# Side-chain swaps in a minibinder against RimP

The target is ribosome maturation factor RimP from Angustibacter.

Target sequence: MARHHQAGGGSDSSLQDAVRDAIAPAAADLGLVVEEVVAAPAGSRRLLRVVVDLADDRADDAAALSLDAVAEASRRISEVLDADDVVPGAYVLEVTSPGVDRPLTDPRHFRRNRRRKVEVRLRDGSSVTGRVVEAGEALELDVEGPKKGTTARRQIAWDDVLRGQVQVEFKPIDGARDHDDESDVDSEQED

Starting binder sequence: MEIKVRLFKEDDEGPIELEAPSKEEAIEVIIKLADEEDSKKNDIVMVAFREGDTASVIILKNKR

All structures and binding outcomes here are computed predictions, and none has been measured.

## 1. F49→I

The predicted outcome of F49→I is improved engagement of the target. Binder position 49, in strand 3, only grazes target L67 with either side chain, so the contacts do not explain the gain. A β-branched isoleucine may simply suit the strand better. This variant becomes the parent, the best design so far and the base for further swaps.

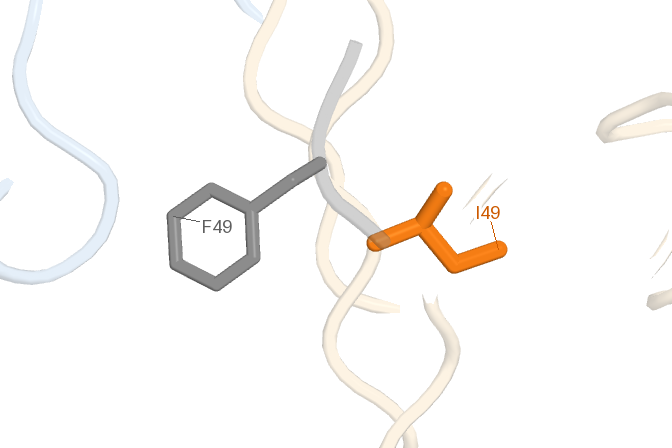
F49→I with the old binder laid onto the new pose, old side chain gray and new orange; target residues, blue in close-ups, are too distant to be drawn. These views use one predicted model apiece and draw its polar contacts as dashes; the discussion ignores those that don't recur across predictions.

## 2. K63→Y

After K63→Y, the modelled interface is plausibly less stable. The lysine, in the binder's C-terminal tail, rests against target G89, whereas tyrosine only brushes G89 and A90. The ring apparently finds no surface to bury, and a positive charge is gone. K63 stays.

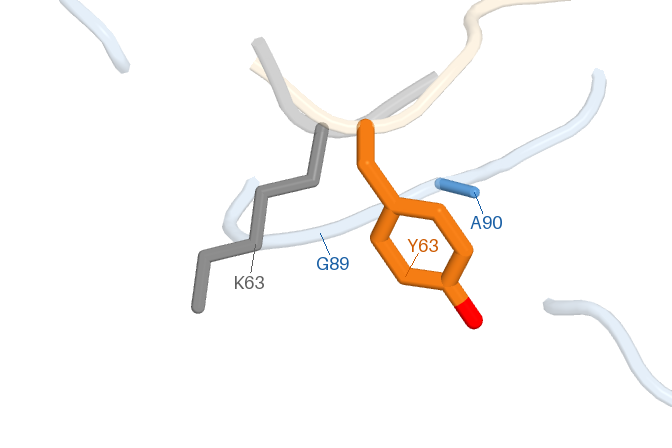
K63→Y beside target G89 and A90.

## 3. A55→H and K61→R

Together, A55→H and K61→R sharply reduce predicted affinity, and the complex can no longer be modelled with confidence. Both sit in binder strand 4, which pairs with a target strand. In the parent, A55 nestles against target L67 and V70 while its backbone bonds to T96 and S97. K61 hydrogen-bonds to target S78, forms a salt bridge with D82 and pairs with the Y91 backbone. Histidine may be too bulky, or arginine may fit lysine's site poorly, but the variant cannot separate these effects. Neither swap is kept.

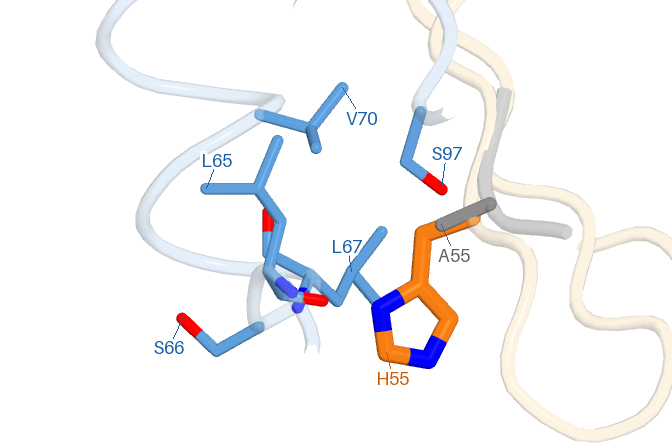
A55→H among target L65, S66, L67, V70 and S97.

## 4. K61→L and K63→A

With K61→L and K63→A in place, the binder is predicted to fall far short of the parent. Again no reliable pose emerges. Leucine cannot reproduce K61's bonds to target S78 and D82, and alanine offers less surface to target G89. Losing K61's polar anchor is a plausible cause, though untested alone. Both lysines stay.

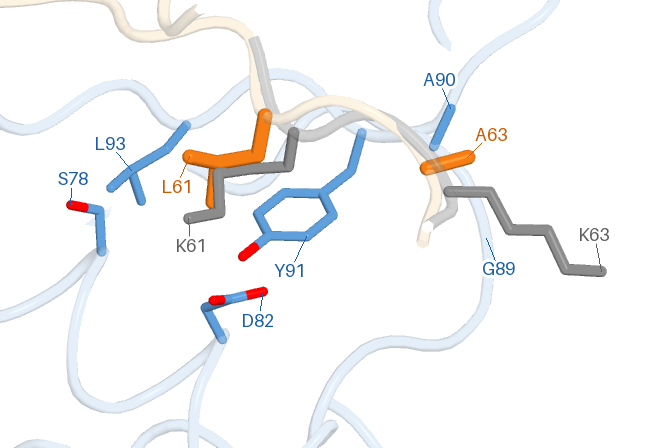
K61→L and K63→A near target S78, D82, G89, A90, Y91 and L93.

## 5. V57→L

V57→L is unfavorable for predicted binding. The strand 4 valine fits against V70, A71 and S74 of a target helix. Leucine keeps the last two and the backbone pairing with target V95, but both it and binder A55 lose touch with V70. A new contact between binder I27 and target L47 does not compensate. The longer side chain probably fits this spot less snugly, and V57 stays.

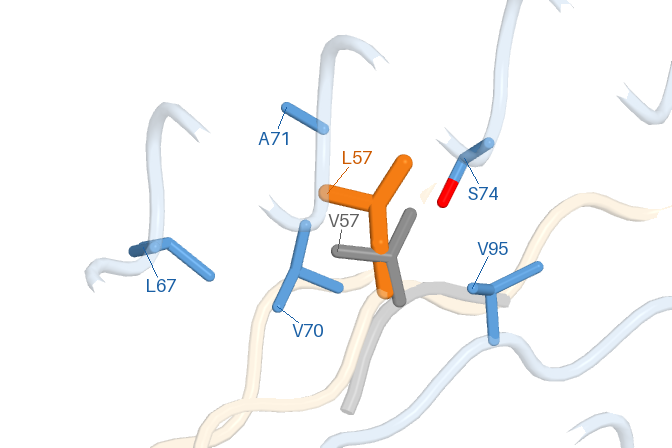
V57→L among target L67, V70, A71, S74 and V95.

## 6. K23→R and T54→Q

For K23→R with T54→Q, the model expects binding to rise. In binder helix 1, arginine keeps lysine's salt bridge with target E94 and remains near the like-charged R49. In strand 4, threonine only skims the target from T96 to V100, whereas glutamine hydrogen-bonds to T96 and the S97 backbone and lies against P98 and G99. Binder A34 also gains a backbone hydrogen bond to target R45, while binder I31 leaves R45 and V92.

Glutamine's longer polar reach is an appealing explanation, but neither swap is isolated. Both enter the parent.

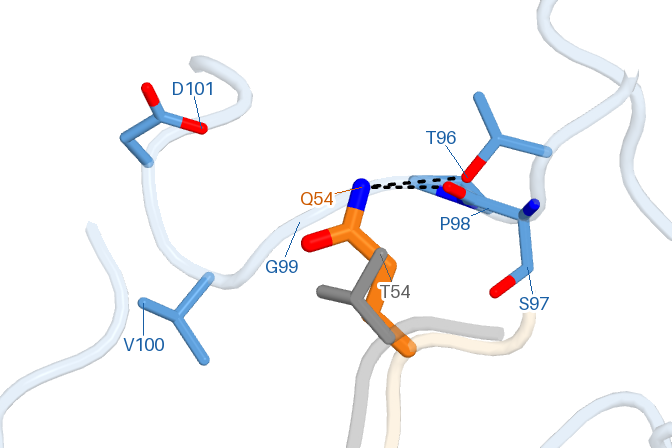
T54→Q along target T96, S97, P98, G99, V100 and D101.

## 7. A55→N and K63→L

The computed outcome of A55→N with K63→L is a loss of engagement. Asparagine keeps the strand's backbone bonds and adds a hydrogen bond to the target L65 backbone, but gives up V70. Leucine lies against target G89 and A90, yet cannot form the salt bridge with D85 that K63 makes in this parent. Binder A34 also leaves target R45. The new contacts seem a poor trade for the old, and both swaps are dropped.

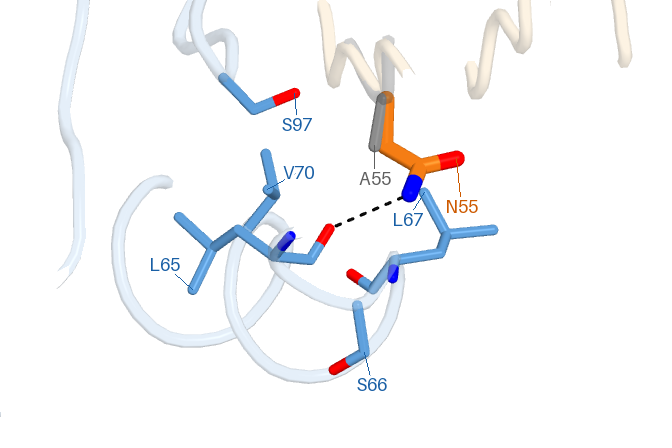
A55→N among target L65, S66, L67, V70 and S97.

## 8. I31→L and S56→E

After I31→L and S56→E, the predicted interface is plausibly far less stable. The model cannot place the binder with any certainty. In the parent, I31 of helix 1 contacts target A42, and S56 of strand 4 hydrogen-bonds to target T96. Glutamate would bring a negative charge near target E94, although the reshaped side chain at 31 may also contribute. The parent stands.

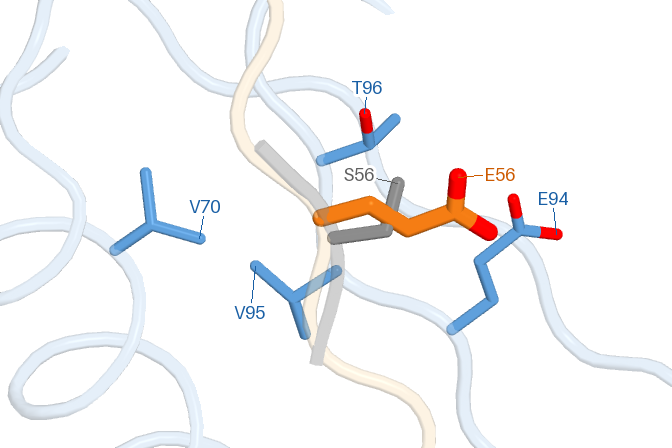
S56→E near target V70, E94, V95 and T96.

## 9. D35→Y and I49→F

D35→Y with I49→F greatly reduces modelled affinity. D35, in binder helix 1, hydrogen-bonds to the side chain and backbone of target S44, while tyrosine finds no lasting partner. The helix also loses its I31 contact with target A42 and its A34 bond to target R45. Phenylalanine, the less favored residue in variant 1, again only grazes target L67. Both swaps could contribute, and neither is kept.

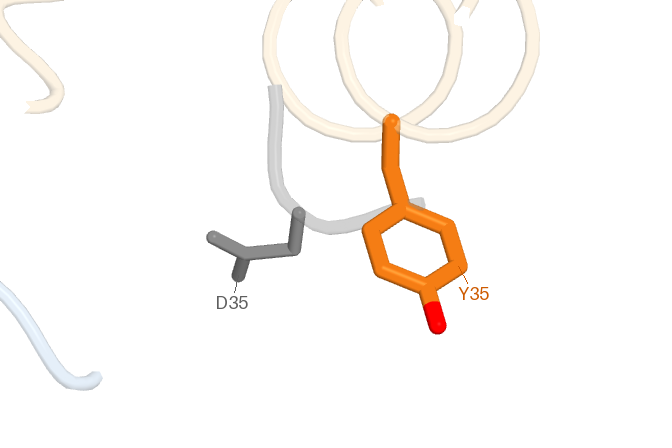
D35→Y with the old binder laid onto the new pose, and no target residue near enough to draw.

## 10. S56→N and K61→Y

With S56→N and K61→Y, the modelled binder badly underperforms the parent. The pose shifts. Asparagine still bonds to target T96, but tyrosine loses the D82 salt bridge and settles against target S74, S78 and L93. Its backbone now pairs with L93 instead of Y91, and binder V57 pairs with target S97. This suggests that the strand slips by two residues, perhaps because lysine no longer pins it. Both swaps are discarded.

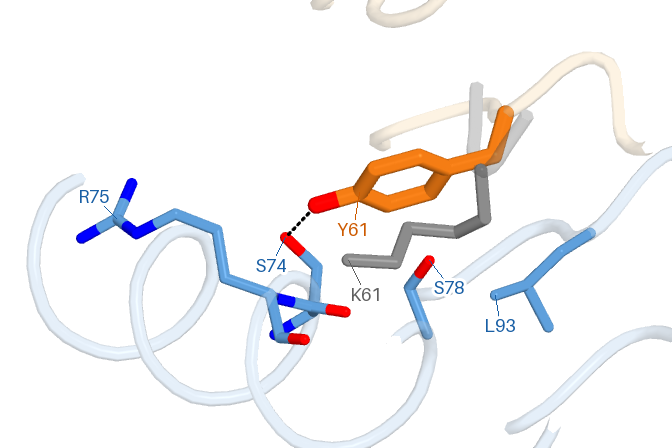
K61→Y near target S74, R75, S78 and L93, with the old binder laid onto the new pose.

## 11. D53→H

D53→H is strongly unfavorable for predicted binding. The aspartate, in the loop before binder strand 4, touches target A64 and forms a salt bridge with R116. Histidine still hydrogen-bonds to R116 but lacks the negative charge, and binder A34 and A48 lose contact with target R45 and L67. A hydrogen bond appears to be no substitute for the ion pair. D53 stays.

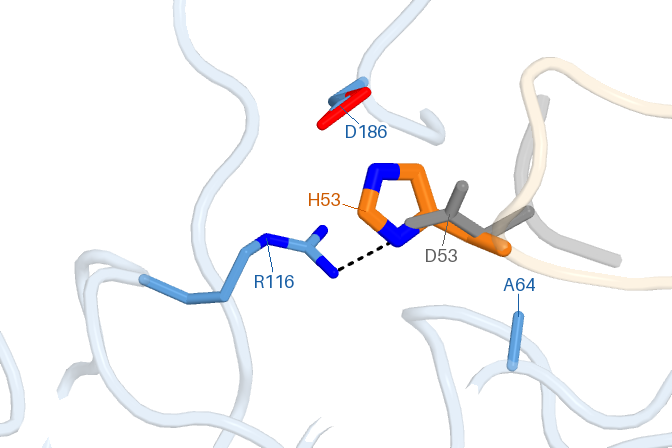
D53→H near target A64, R116 and D186.

## 12. I27→R

For I27→R, the model expects binding to fall. The helix 1 isoleucine has only glancing contact with target E94. Arginine forms a salt bridge with it and reaches target L47, but also approaches the positive R49. With binder R23 already serving E94, another cation may add little, and a larger side chain may disturb the helix's fit. I27 stays.

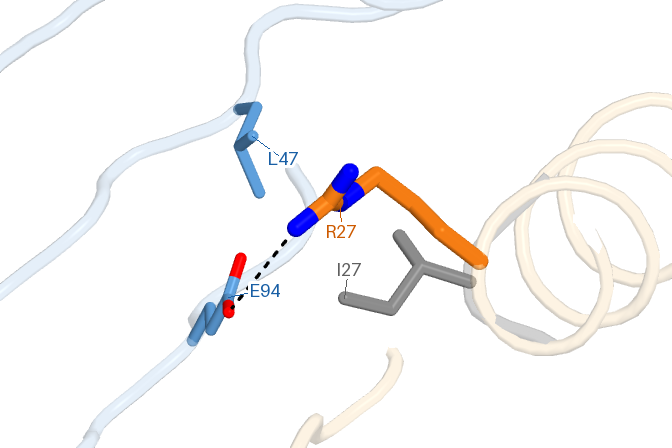
I27→R beside target L47 and E94.

## 13. S56→W and K63→V

The predicted outcome of S56→W with K63→V is a large loss. Tryptophan covers target E94 and T96, exchanging serine's hydrogen bond to T96 for one to E94. Valine contacts target G89 and A90 but forfeits the D85 salt bridge. Binder A34 leaves target R45, and binder D53 leaves A64. Bulk at 56 may unsettle the interface, though the lost charge could matter too. Neither swap is kept.

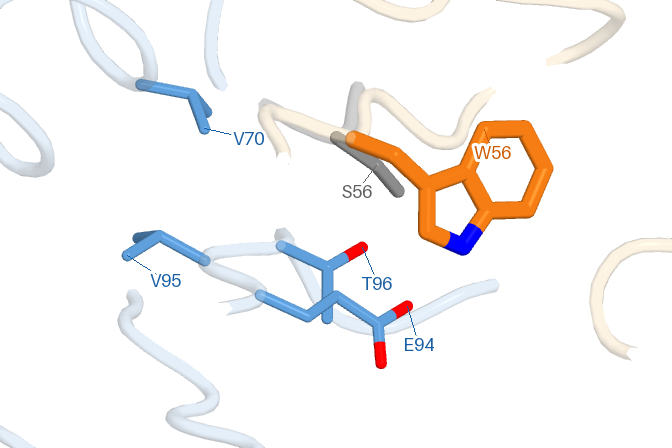
S56→W near target V70, E94, V95 and T96.

## 14. I27→F and I49→V

After I27→F and I49→V, the computed interface is plausibly much less stable. Phenylalanine reaches target L47, as arginine did, while binder A34 loses its hold on target R45. Valine, like isoleucine, only brushes target L67. The ring may displace helix 1, or valine may support the binder's fold less well. The parent is unchanged.

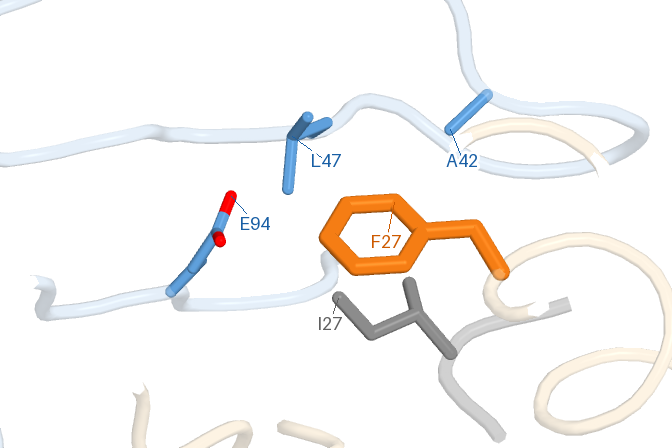
I27→F near target A42, L47 and E94.

## 15. I49→D

I49→D lowers predicted affinity. Aspartate loses even the faint contact with target L67, its binder neighbor A48 leaves L67 too, and binder A34 leaves target R45. A charged residue with low strand propensity probably suits this position beside a nonpolar patch poorly. I49 stays.

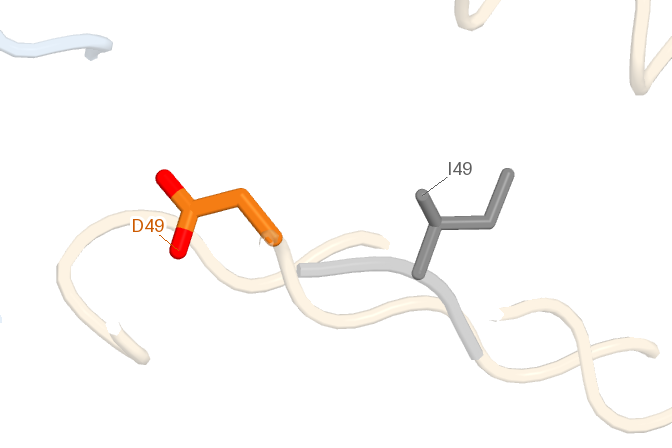
I49→D with the old binder laid onto the new pose, and no target residue within drawing range.

## 16. D53→S

With D53→S in place, the binder is expected to trail the parent by a wide margin. Serine loses the salt bridge with target R116 and only skims A64, S97 and V100. Both a smaller and a larger replacement now fare badly alone, which points to charge rather than size. D53 is retained.

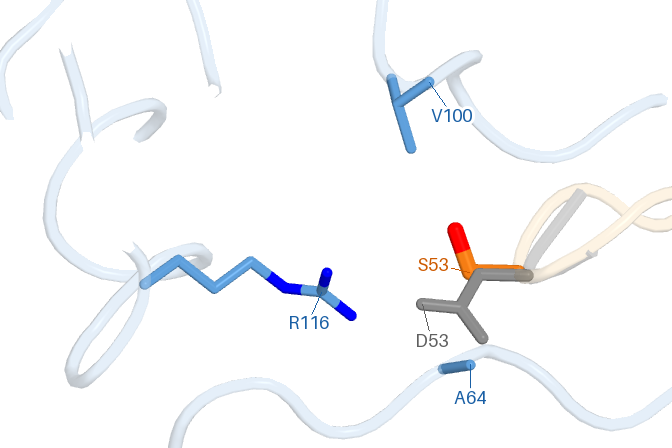
D53→S near target A64, V100 and R116.

## 17. V45→K and I58→V

V45→K with I58→V is favorable for predicted binding. Binder position 45, in strand 3, makes no persistent target contact before or after. In strand 4, valine lies against target E94 as isoleucine did, and binder I27 now settles against E94 too. The smaller residue may let helix 1 sit closer, but the contacts explain little and neither swap is isolated. Both are kept.

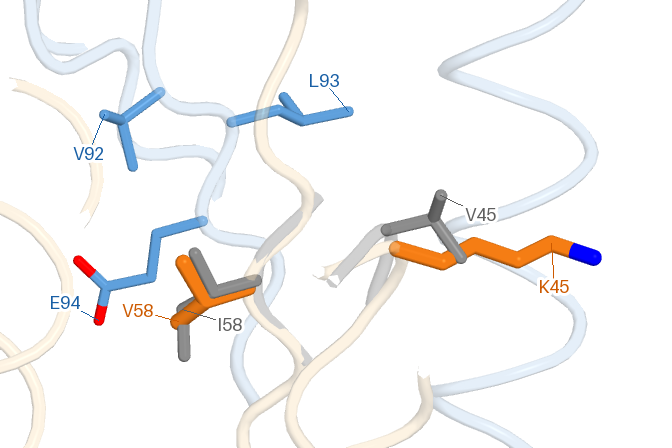
I58→V and V45→K, with target V92, L93 and E94 drawn.

## What RimP asks of a binder

Variant 17 is the best overall, with a confidently modelled interface and predicted binding far better than the start. It carries K23→R, V45→K, F49→I, T54→Q and I58→V.

Final binder sequence: MEIKVRLFKEDDEGPIELEAPSREEAIEVIIKLADEEDSKKNDIKMVAIREGDQASVVILKNKR

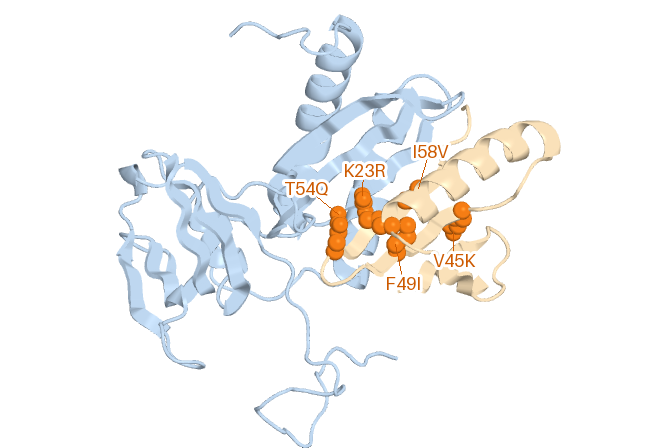
The final complex, target pale blue and binder pale orange, with side chains that differ from the start as orange spheres.

The predictions favor a binder strand whose positions 55, 57, 59 and 61 pair with the backbones of target S97, V95, L93 and Y91. Compact nonpolar side chains, A55, V57 and I59, fit against the target helix from L67 to S74. Small polar S56 and longer polar Q54 bond to target T96, while V58 lies against target E94.

Charges flank this strand. The clearest preference is for binder D53 opposite target R116. Binder K61 meets target S78 and D82, and every variant replacing it fares far worse, though always alongside another swap. The favored designs also keep lysine at 63 and isoleucine at 49. In binder helix 1, they place R23 and I27 by target E94, I31 against A42, A34 against R45 and D35 at S44.

The predictions discourage removing the charges at binder 53, 61 and 63, or enlarging 27, 55, 56 and 57, with the evidence for 55, 56 and 61 coming only from paired swaps. New contacts seldom pay when they disturb the strand pairing or its flanking salt bridges.